# Nanobody recognition of alanine–glyoxylate aminotransferase 2

The target was mitochondrial alanine–glyoxylate aminotransferase 2.

Target sequence: MATIEVIESEGLVTNAADRGRQLRDGLEGLKDKYPLMGDVRGMGLMQAIEMVGPDKTPSPEAVARLFELTKQNGLLIGKGGLMGNVIRITPALNVTRDHVDEALDRLDRSLAQMGRNFE

Starting nanobody, numbered sequentially along the chain: QVQLVESGGSLVQPGGSLRLSCAASGRTSNIEEMGWFRQAPGKEREFVAAIIWSTGITNYADSAKGRFTLSRDNTKNTVYLQMNSLKPDDTAVYYCAAAAIDERRYRPDEIIYWGQGTQVTVSS

Backbone model:
Amino acid sequence: MATIEVIESEGLVTNAADRGRQLRDGLEGLKDKYPLMGDVRGMGLMQAIEMVGPDKTPSPEAVARLFELTKQNGLLIGKGGLMGNVIRITPALNVTRDHVDEALDRLDRSLAQMGRNFE
Amino acid sequence: QVQLVESGGSLVQPGGSLRLSCAASGRTSNIEEMGWFRQAPGKEREFVAAIIWSTGITNYADSAKGRFTLSRDNTKNTVYLQMNSLKPDDTAVYYCAAAAIDERRYRPDEIIYWGQGTQVTVSS
């Protein structure tokens, strides 16, 4: 039993590392595409996006808009940060490659829908 | 699991200066942001300033810009709020806050830790 649990735990750790890199690479790609994404940070499957306005000031308004759009597009995200301008993306440890790809696609669509007030 | 201890609150005259400090202890490795909020009597707690731990970037509420400066000492997990040109409207209890990641295995999430507050009174 302990050996089986250790093997399963190591498999989840490996998946989190691999899928975390996949997620991070996708988020960095989106950051290049959308100036609203002021910073991407985190480790593994614990990723965060700092939302900013055109002058790089914190934008909780962008978070509120993106939160609504991601909900409409079927992506669950968290909100955070002391200034309320952080989006958190924390998939389950057993997330698959296809799930990460879909999350990034839904996020991309949501960012594209933000409107000119947030460009 | 994170404890925040503020100090430096005092009575000062308008135009005066104060320096607040906040030391974090406990499981501090997961802290992503530290900063200050304040609450005047009968008002809601409001944001004053915060620093992003990984980058050192600071952000200020409009009421603090140009008068308050937030800095940090990474080796002590401590932030400082230098408050200059103080006004009676700055009278409040100042609370240190830290945003940290809760590493619960099932679903990591953010936790905000609060200090007990330190009183700042600006009065002649």

Every structure and outcome described here was computed, and none was measured.

## 1. G35L/N59W

In the starting binder, G35 in CDR1 grazed target L82, and N59 in CDR2 rested against target P58 and M83. The variant brought a large predicted loss and was dropped. It could not be placed reliably on the target, so crowding by the two larger side chains was only a possible explanation.

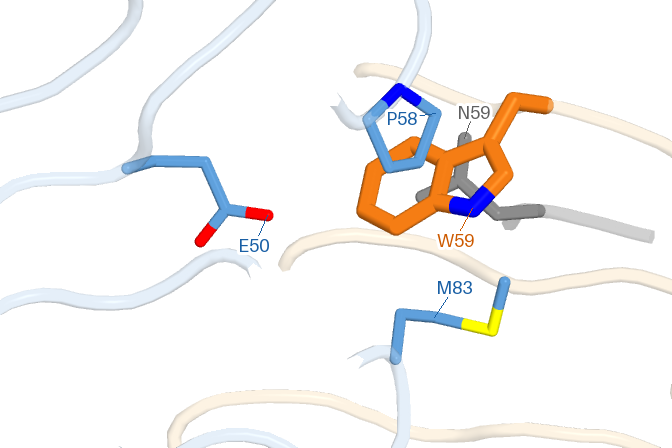
Binder change N59W near target E50, P58 and M83, with the old side chain gray, the new one orange and target residues blue. Dashes in these pictures mark polar contacts in a single prediction; a bond that most other predictions lack is treated as absent in the text.

## 2. G35V/N59Y

The same binder positions, facing target L82 and P58/M83 respectively, received valine and tyrosine. Computed binding went down sharply. V35 pressed against target L82, while Y59 reached target E50, V52, K56 and P58. Binder A97 replaced A50 as a partner for L82, and binder E33 came close to target E50, suggesting a rearranged fit with repulsion between two acids.

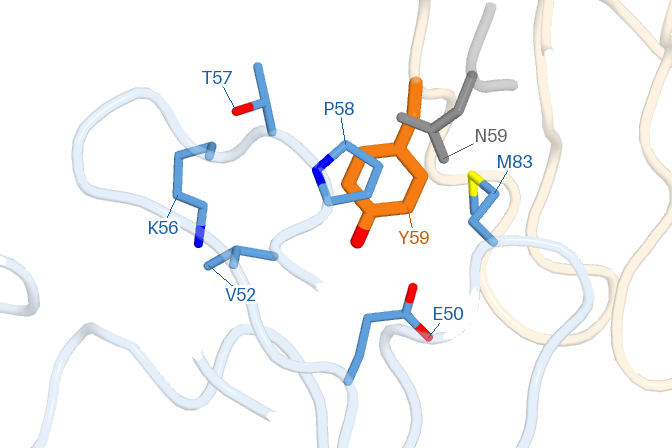
Binder change N59Y among target E50, V52, K56, P58 and M83.

## 3. E33N/S54T

Binder E33 in CDR1 formed a salt bridge with target R41, lay against G81 and L82, and hydrogen-bonded to the L82 backbone. Binder S54 in CDR2 only brushed R41. The modelled interaction became much weaker, and no dependable pose emerged. Asparagine, shorter and neutral, could not preserve the salt bridge, a plausible cause although neither change was tested alone.

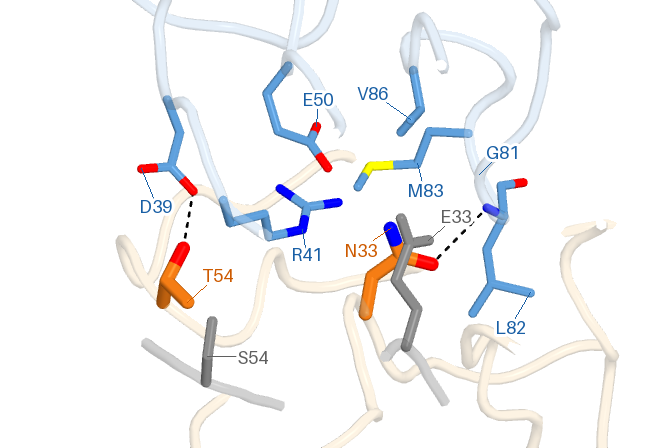
Binder changes E33N/S54T with target R41, E50, G81 and L82.

## 4. G35P/P108S

Binder G35 sat at the edge of target L82, and P108 in CDR3 contacted target M46 and T90. A large predicted loss followed, with no trustworthy placement. Because proline restricts the backbone, adding one and removing another may have disturbed the shape of the binding surface.

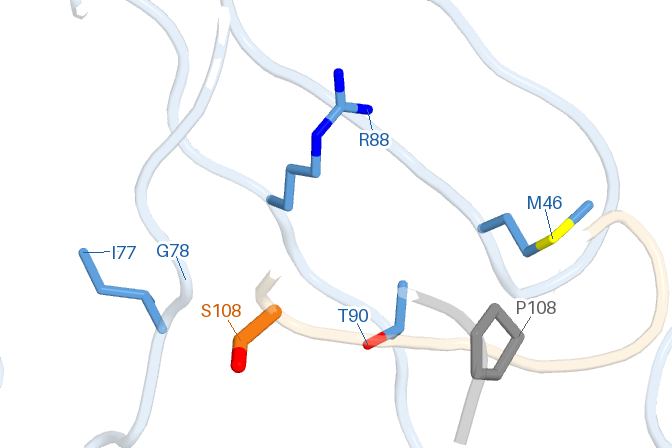
Binder change P108S, laid onto the earlier design's pose, near target M46, I77, G78 and T90.

## 5. N59S/I112G

Binder N59 touched target P58 and M83, while I112 in CDR3 leaned on target L82. Computed binding went down. S59 kept only P58, and G112 made no lasting contact. The pose shifted: binder I52 met target E50, but binder I101, P108 and E110 lost packing against target R88, M46 and G80, respectively. Removing hydrophobic support beside L82 may have loosened CDR3.

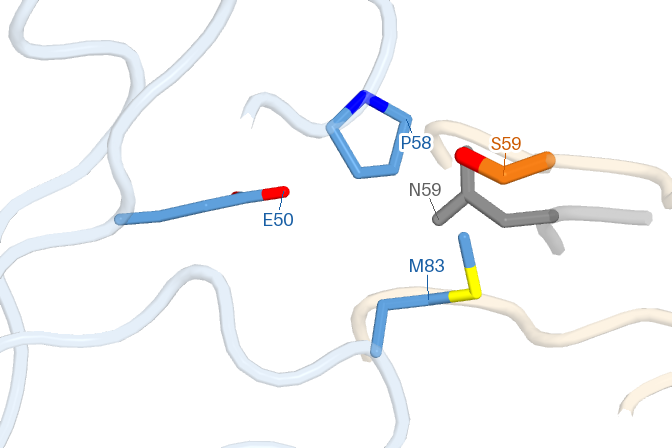
Binder change N59S beside target E50, P58 and M83.

## 6. A50V/P108V

Binder A50 in CDR2 contacted target L82, and binder P108 lay on target M46 and T90. With valine at both positions, the modelled interaction got weaker. V50 still met L82, now joined by binder A97, but V108 kept only M46 and binder N59 left target M83. The branched side chains perhaps fitted less well, though their effects could not be separated.

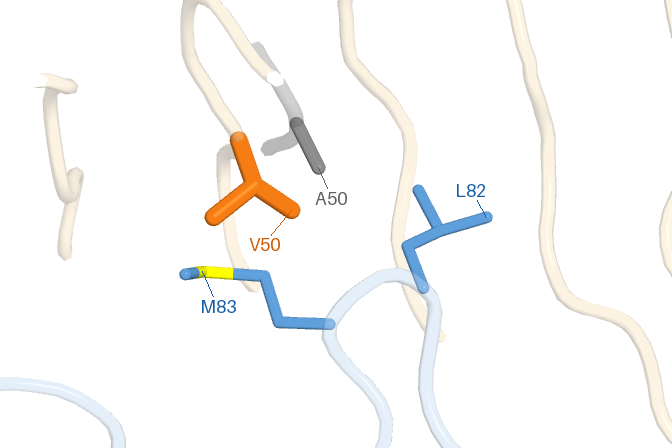
Binder change A50V next to target L82 and M83.

## 7. E33Q/E110S

Binder E33 paired with target R41. Binder E110 in CDR3 paired with target R88, lay against G80 and hydrogen-bonded to the G81 backbone. The result was a large predicted loss. Q33 and S110 kept the hydrogen bonds to the target backbone, and Q33 added one to target E50, but both salt bridges disappeared. Negative charge therefore seemed important at one or both positions, and a new bridge from binder E32 to R41 did not compensate.

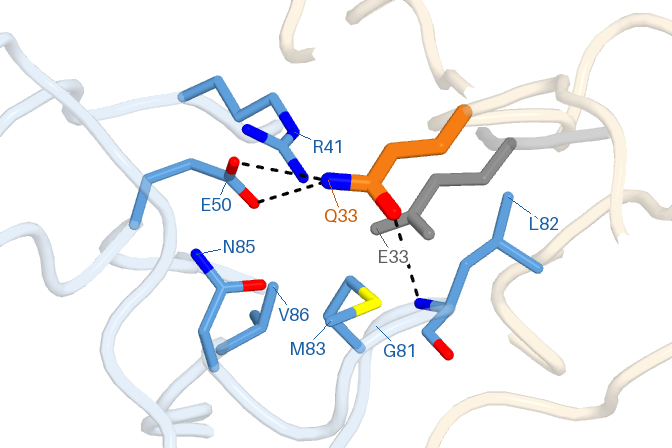
Binder change E33Q with target R41, E50, G81 and L82.

## 8. M34Y/E110T

Binder M34 in CDR1 made only glancing contact with target L82, whereas binder E110 engaged target G80, G81 and R88. Computed binding fell steeply, leaving the pose uncertain. Threonine, like serine, lacked the charge to pair with R88, which may account for the drop, although the bulky tyrosine could also have contributed.

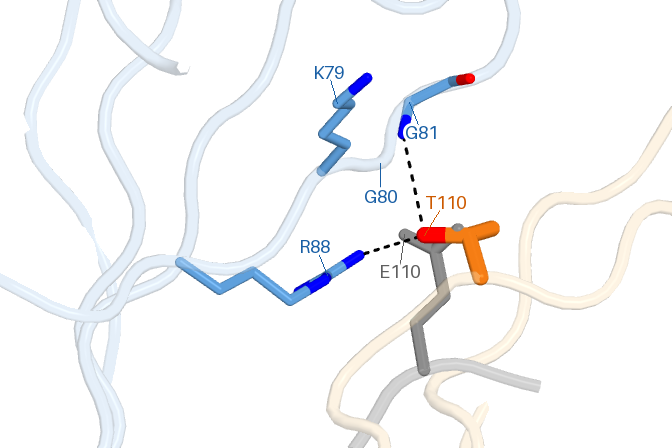
Binder change E110T near target K79, G80, G81 and R88.

## 9. I52Y/I112M

Binder I52 in CDR2 skimmed target R41 and E50, and binder I112 rested on target L82. The modelled interaction was far weaker, so the starting sequence remained the best design so far. No reliable pose was available to show why. Tyrosine may have been too large, or flexible methionine a poor substitute for isoleucine.

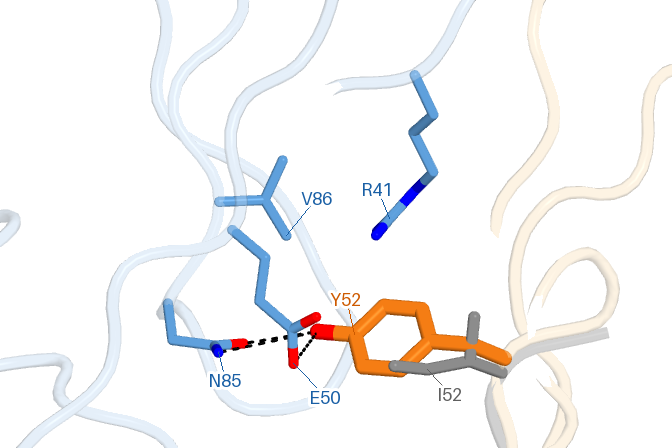
Binder change I52Y beside target R41, E50, N85 and V86.

## 10. T55S/I57K

Neither T55 nor I57, both in the binder's CDR2, had a persistent target contact. Their replacement gave a predicted gain, and this variant became the best design so far. S55 stayed unengaged, but K57 formed a salt bridge with target E50 and a hydrogen bond to the backbone of target K56. The long, positive side chain reaching an acid was the likelier source of the gain, though it was not tested alone.

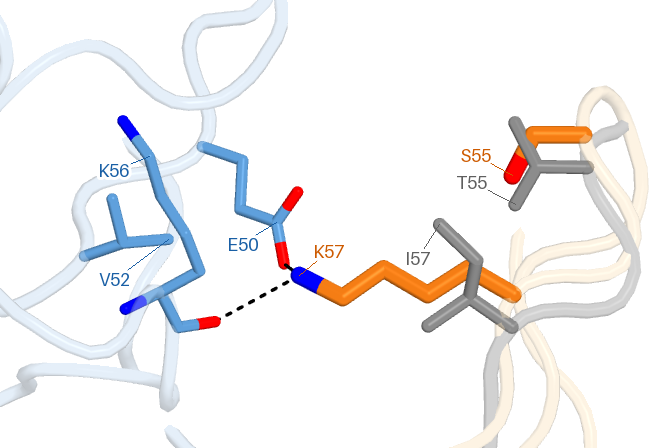
Binder changes T55S/I57K with target E50, V52 and K56.

## 11. S54Q/A99T

In the design carrying T55S/I57K, binder S54 lightly touched target R41, and A99 in CDR3 contacted target L82. Computed binding was essentially unchanged, and the changes were not kept. Q54 remained marginal, while T99 met both target G81 and L82. That addition may have been offset by lost packing between binder I52 and R41, and between binder I112 and L82.

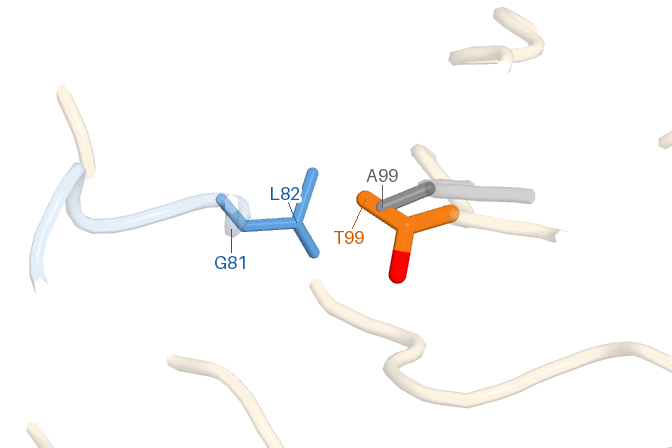
Binder change A99T against target G81 and L82.

## 12. S29F/E32D

In CDR1, binder S29 had no regular partner, and E32 formed a salt bridge with target R88. Computed binding went up, and both changes were carried forward. D32 bridged to both target R41 and R88, binder A97 gained contact with target L82, and F29 found no stable contact. The shorter acid may have placed its charge better between the arginines, though an indirect effect of F29 remained possible.

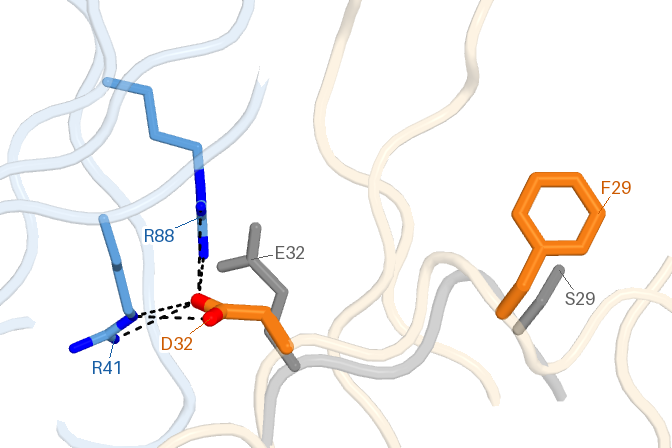
Binder changes S29F/E32D with target R41 and R88.

## 13. D32Q/E33Y

Binder D32 paired with target R41 and R88, while binder E33 engaged target R41, G81 and L82. This variant produced a predicted loss and was set aside. The nanobody adopted a different pose, with Q32 scarcely reaching target R41 and E50, and Y33 hydrogen-bonding to E50 and lying on target P58 and M83. Neutralizing both acids probably removed an attraction that had oriented CDR1.

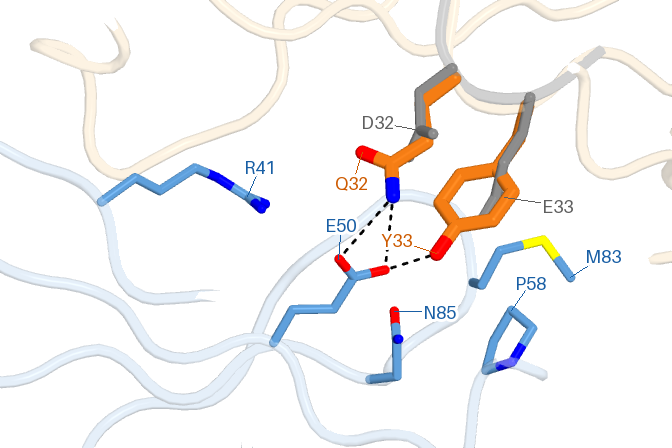
Binder changes D32Q/E33Y near target R41, E50, P58 and M83, with the old binder laid onto the new pose.

## 14. K57Q/A99Y

Binder K57 held the salt bridge to target E50, and binder A99 sat against target L82. The modelled interaction weakened relative to the best design so far. Q57 only grazed target E50 and K56. Y99 spread across target G80, G81 and L82, but the pose shifted: binder D32 lost its bridge to target R88, and binder P108 and E110 lost packing against target T90 and G80, respectively. The missing charge, the added bulk or both could have been responsible.

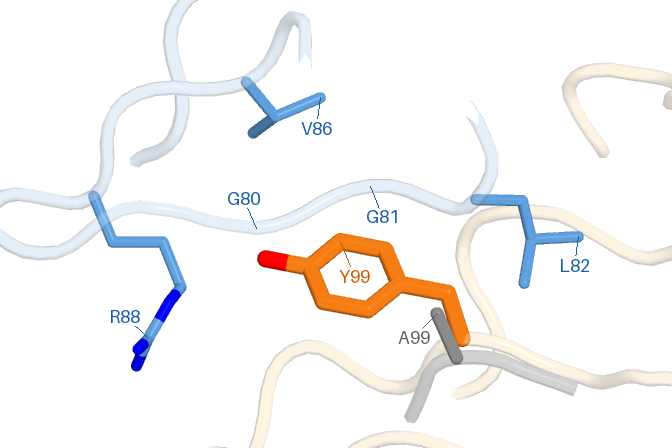
Binder change A99Y among target G80, G81, L82 and R88.

## 15. I52T/R107D

Binder I52 now lay against target R41, while R107 in CDR3 brushed target L76, T90, P91 and A92. The modelled interaction got stronger, making this the best design so far. T52 retained R41, and D107 had no consistent contact. Binder A99 added target G81, and binder P108 added target I77 and G78. Meanwhile, binder D32 lost its R88 bridge and its packing against R41, and binder E103 left target M46. CDR3 may have settled more favorably, but these mixed contacts did not clearly explain the gain.

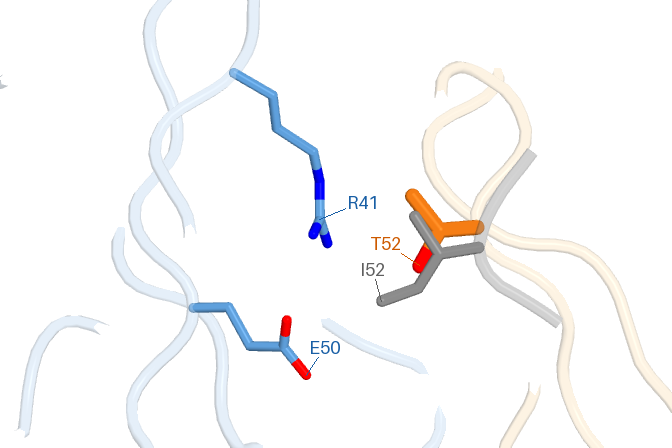
Binder change I52T beside target R41 and E50.

## 16. G35Y/D109S

Binder G35 was just within reach of target L82, and D109 in CDR3 hydrogen-bonded to the backbone of target K79. Computed binding dropped greatly, and the variant, which had no convincing pose, was discarded. Tyrosine may have crowded the space beside L82, while the shorter serine may have missed the hydrogen bond.

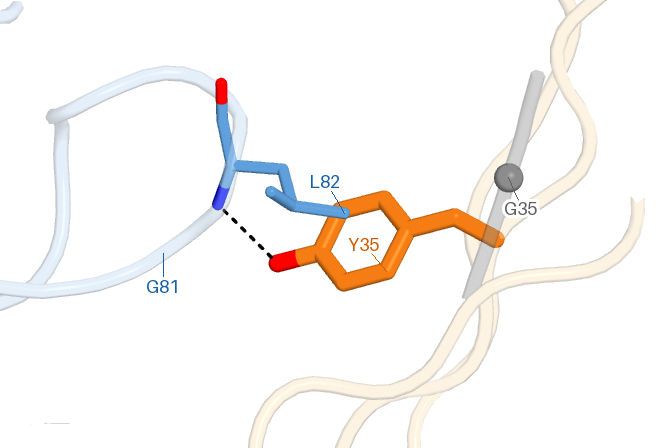
Binder change G35Y next to target G81 and L82.

## What the target wants from a binder

The best design overall was variant 15, which combined S29F/E32D/I52T/T55S/I57K/R107D. It showed a large predicted gain over the start and a confidently modelled interface.

Final sequence: QVQLVESGGSLVQPGGSLRLSCAASGRTFNIDEMGWFRQAPGKEREFVAAITWSSGKTNYADSAKGRFTLSRDNTKNTVYLQMNSLKPDDTAVYYCAAAAIDERRYDPDEIIYWGQGTQVTVSS

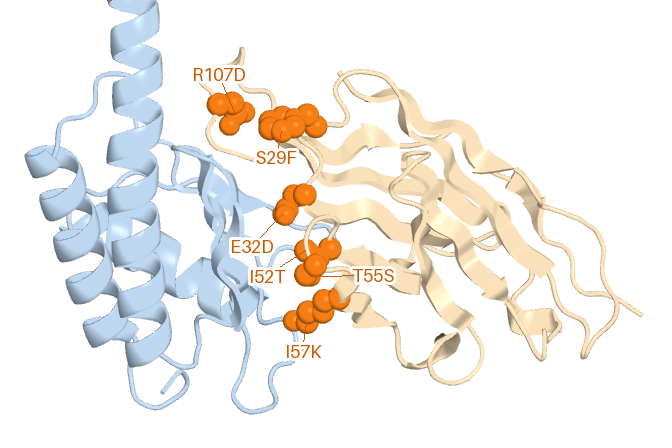
The final complex, with the target pale blue, the binder pale orange and side chains that differ from the start as orange spheres.

The predictions favored a hydrophobic cradle for target L82, built from binder F37, A97, A99 and I112, with binder F47 against neighboring target M83. Further packing joined binder F29 to target M43, N59 to target P58, I101 to target M46 and R88, and P108 to target I77 and G78.

Around this core, they favored complementary charges: acids at binder positions 32 and 33 for target R41, glutamate at 110 for target R88, and lysine at 57 for target E50. Binder E33, D109 and E110 also hydrogen-bonded to the target backbone between K79 and L82, and a compact threonine suited binder position 52.

The predictions argued against neutralizing those charges, replacing binder G35, P108 or I112, or putting large aromatic residues at binder positions 52 and 59. Because every change came paired with another, these cautions were best supported where losses recurred with different partners, as at binder G35 and E33.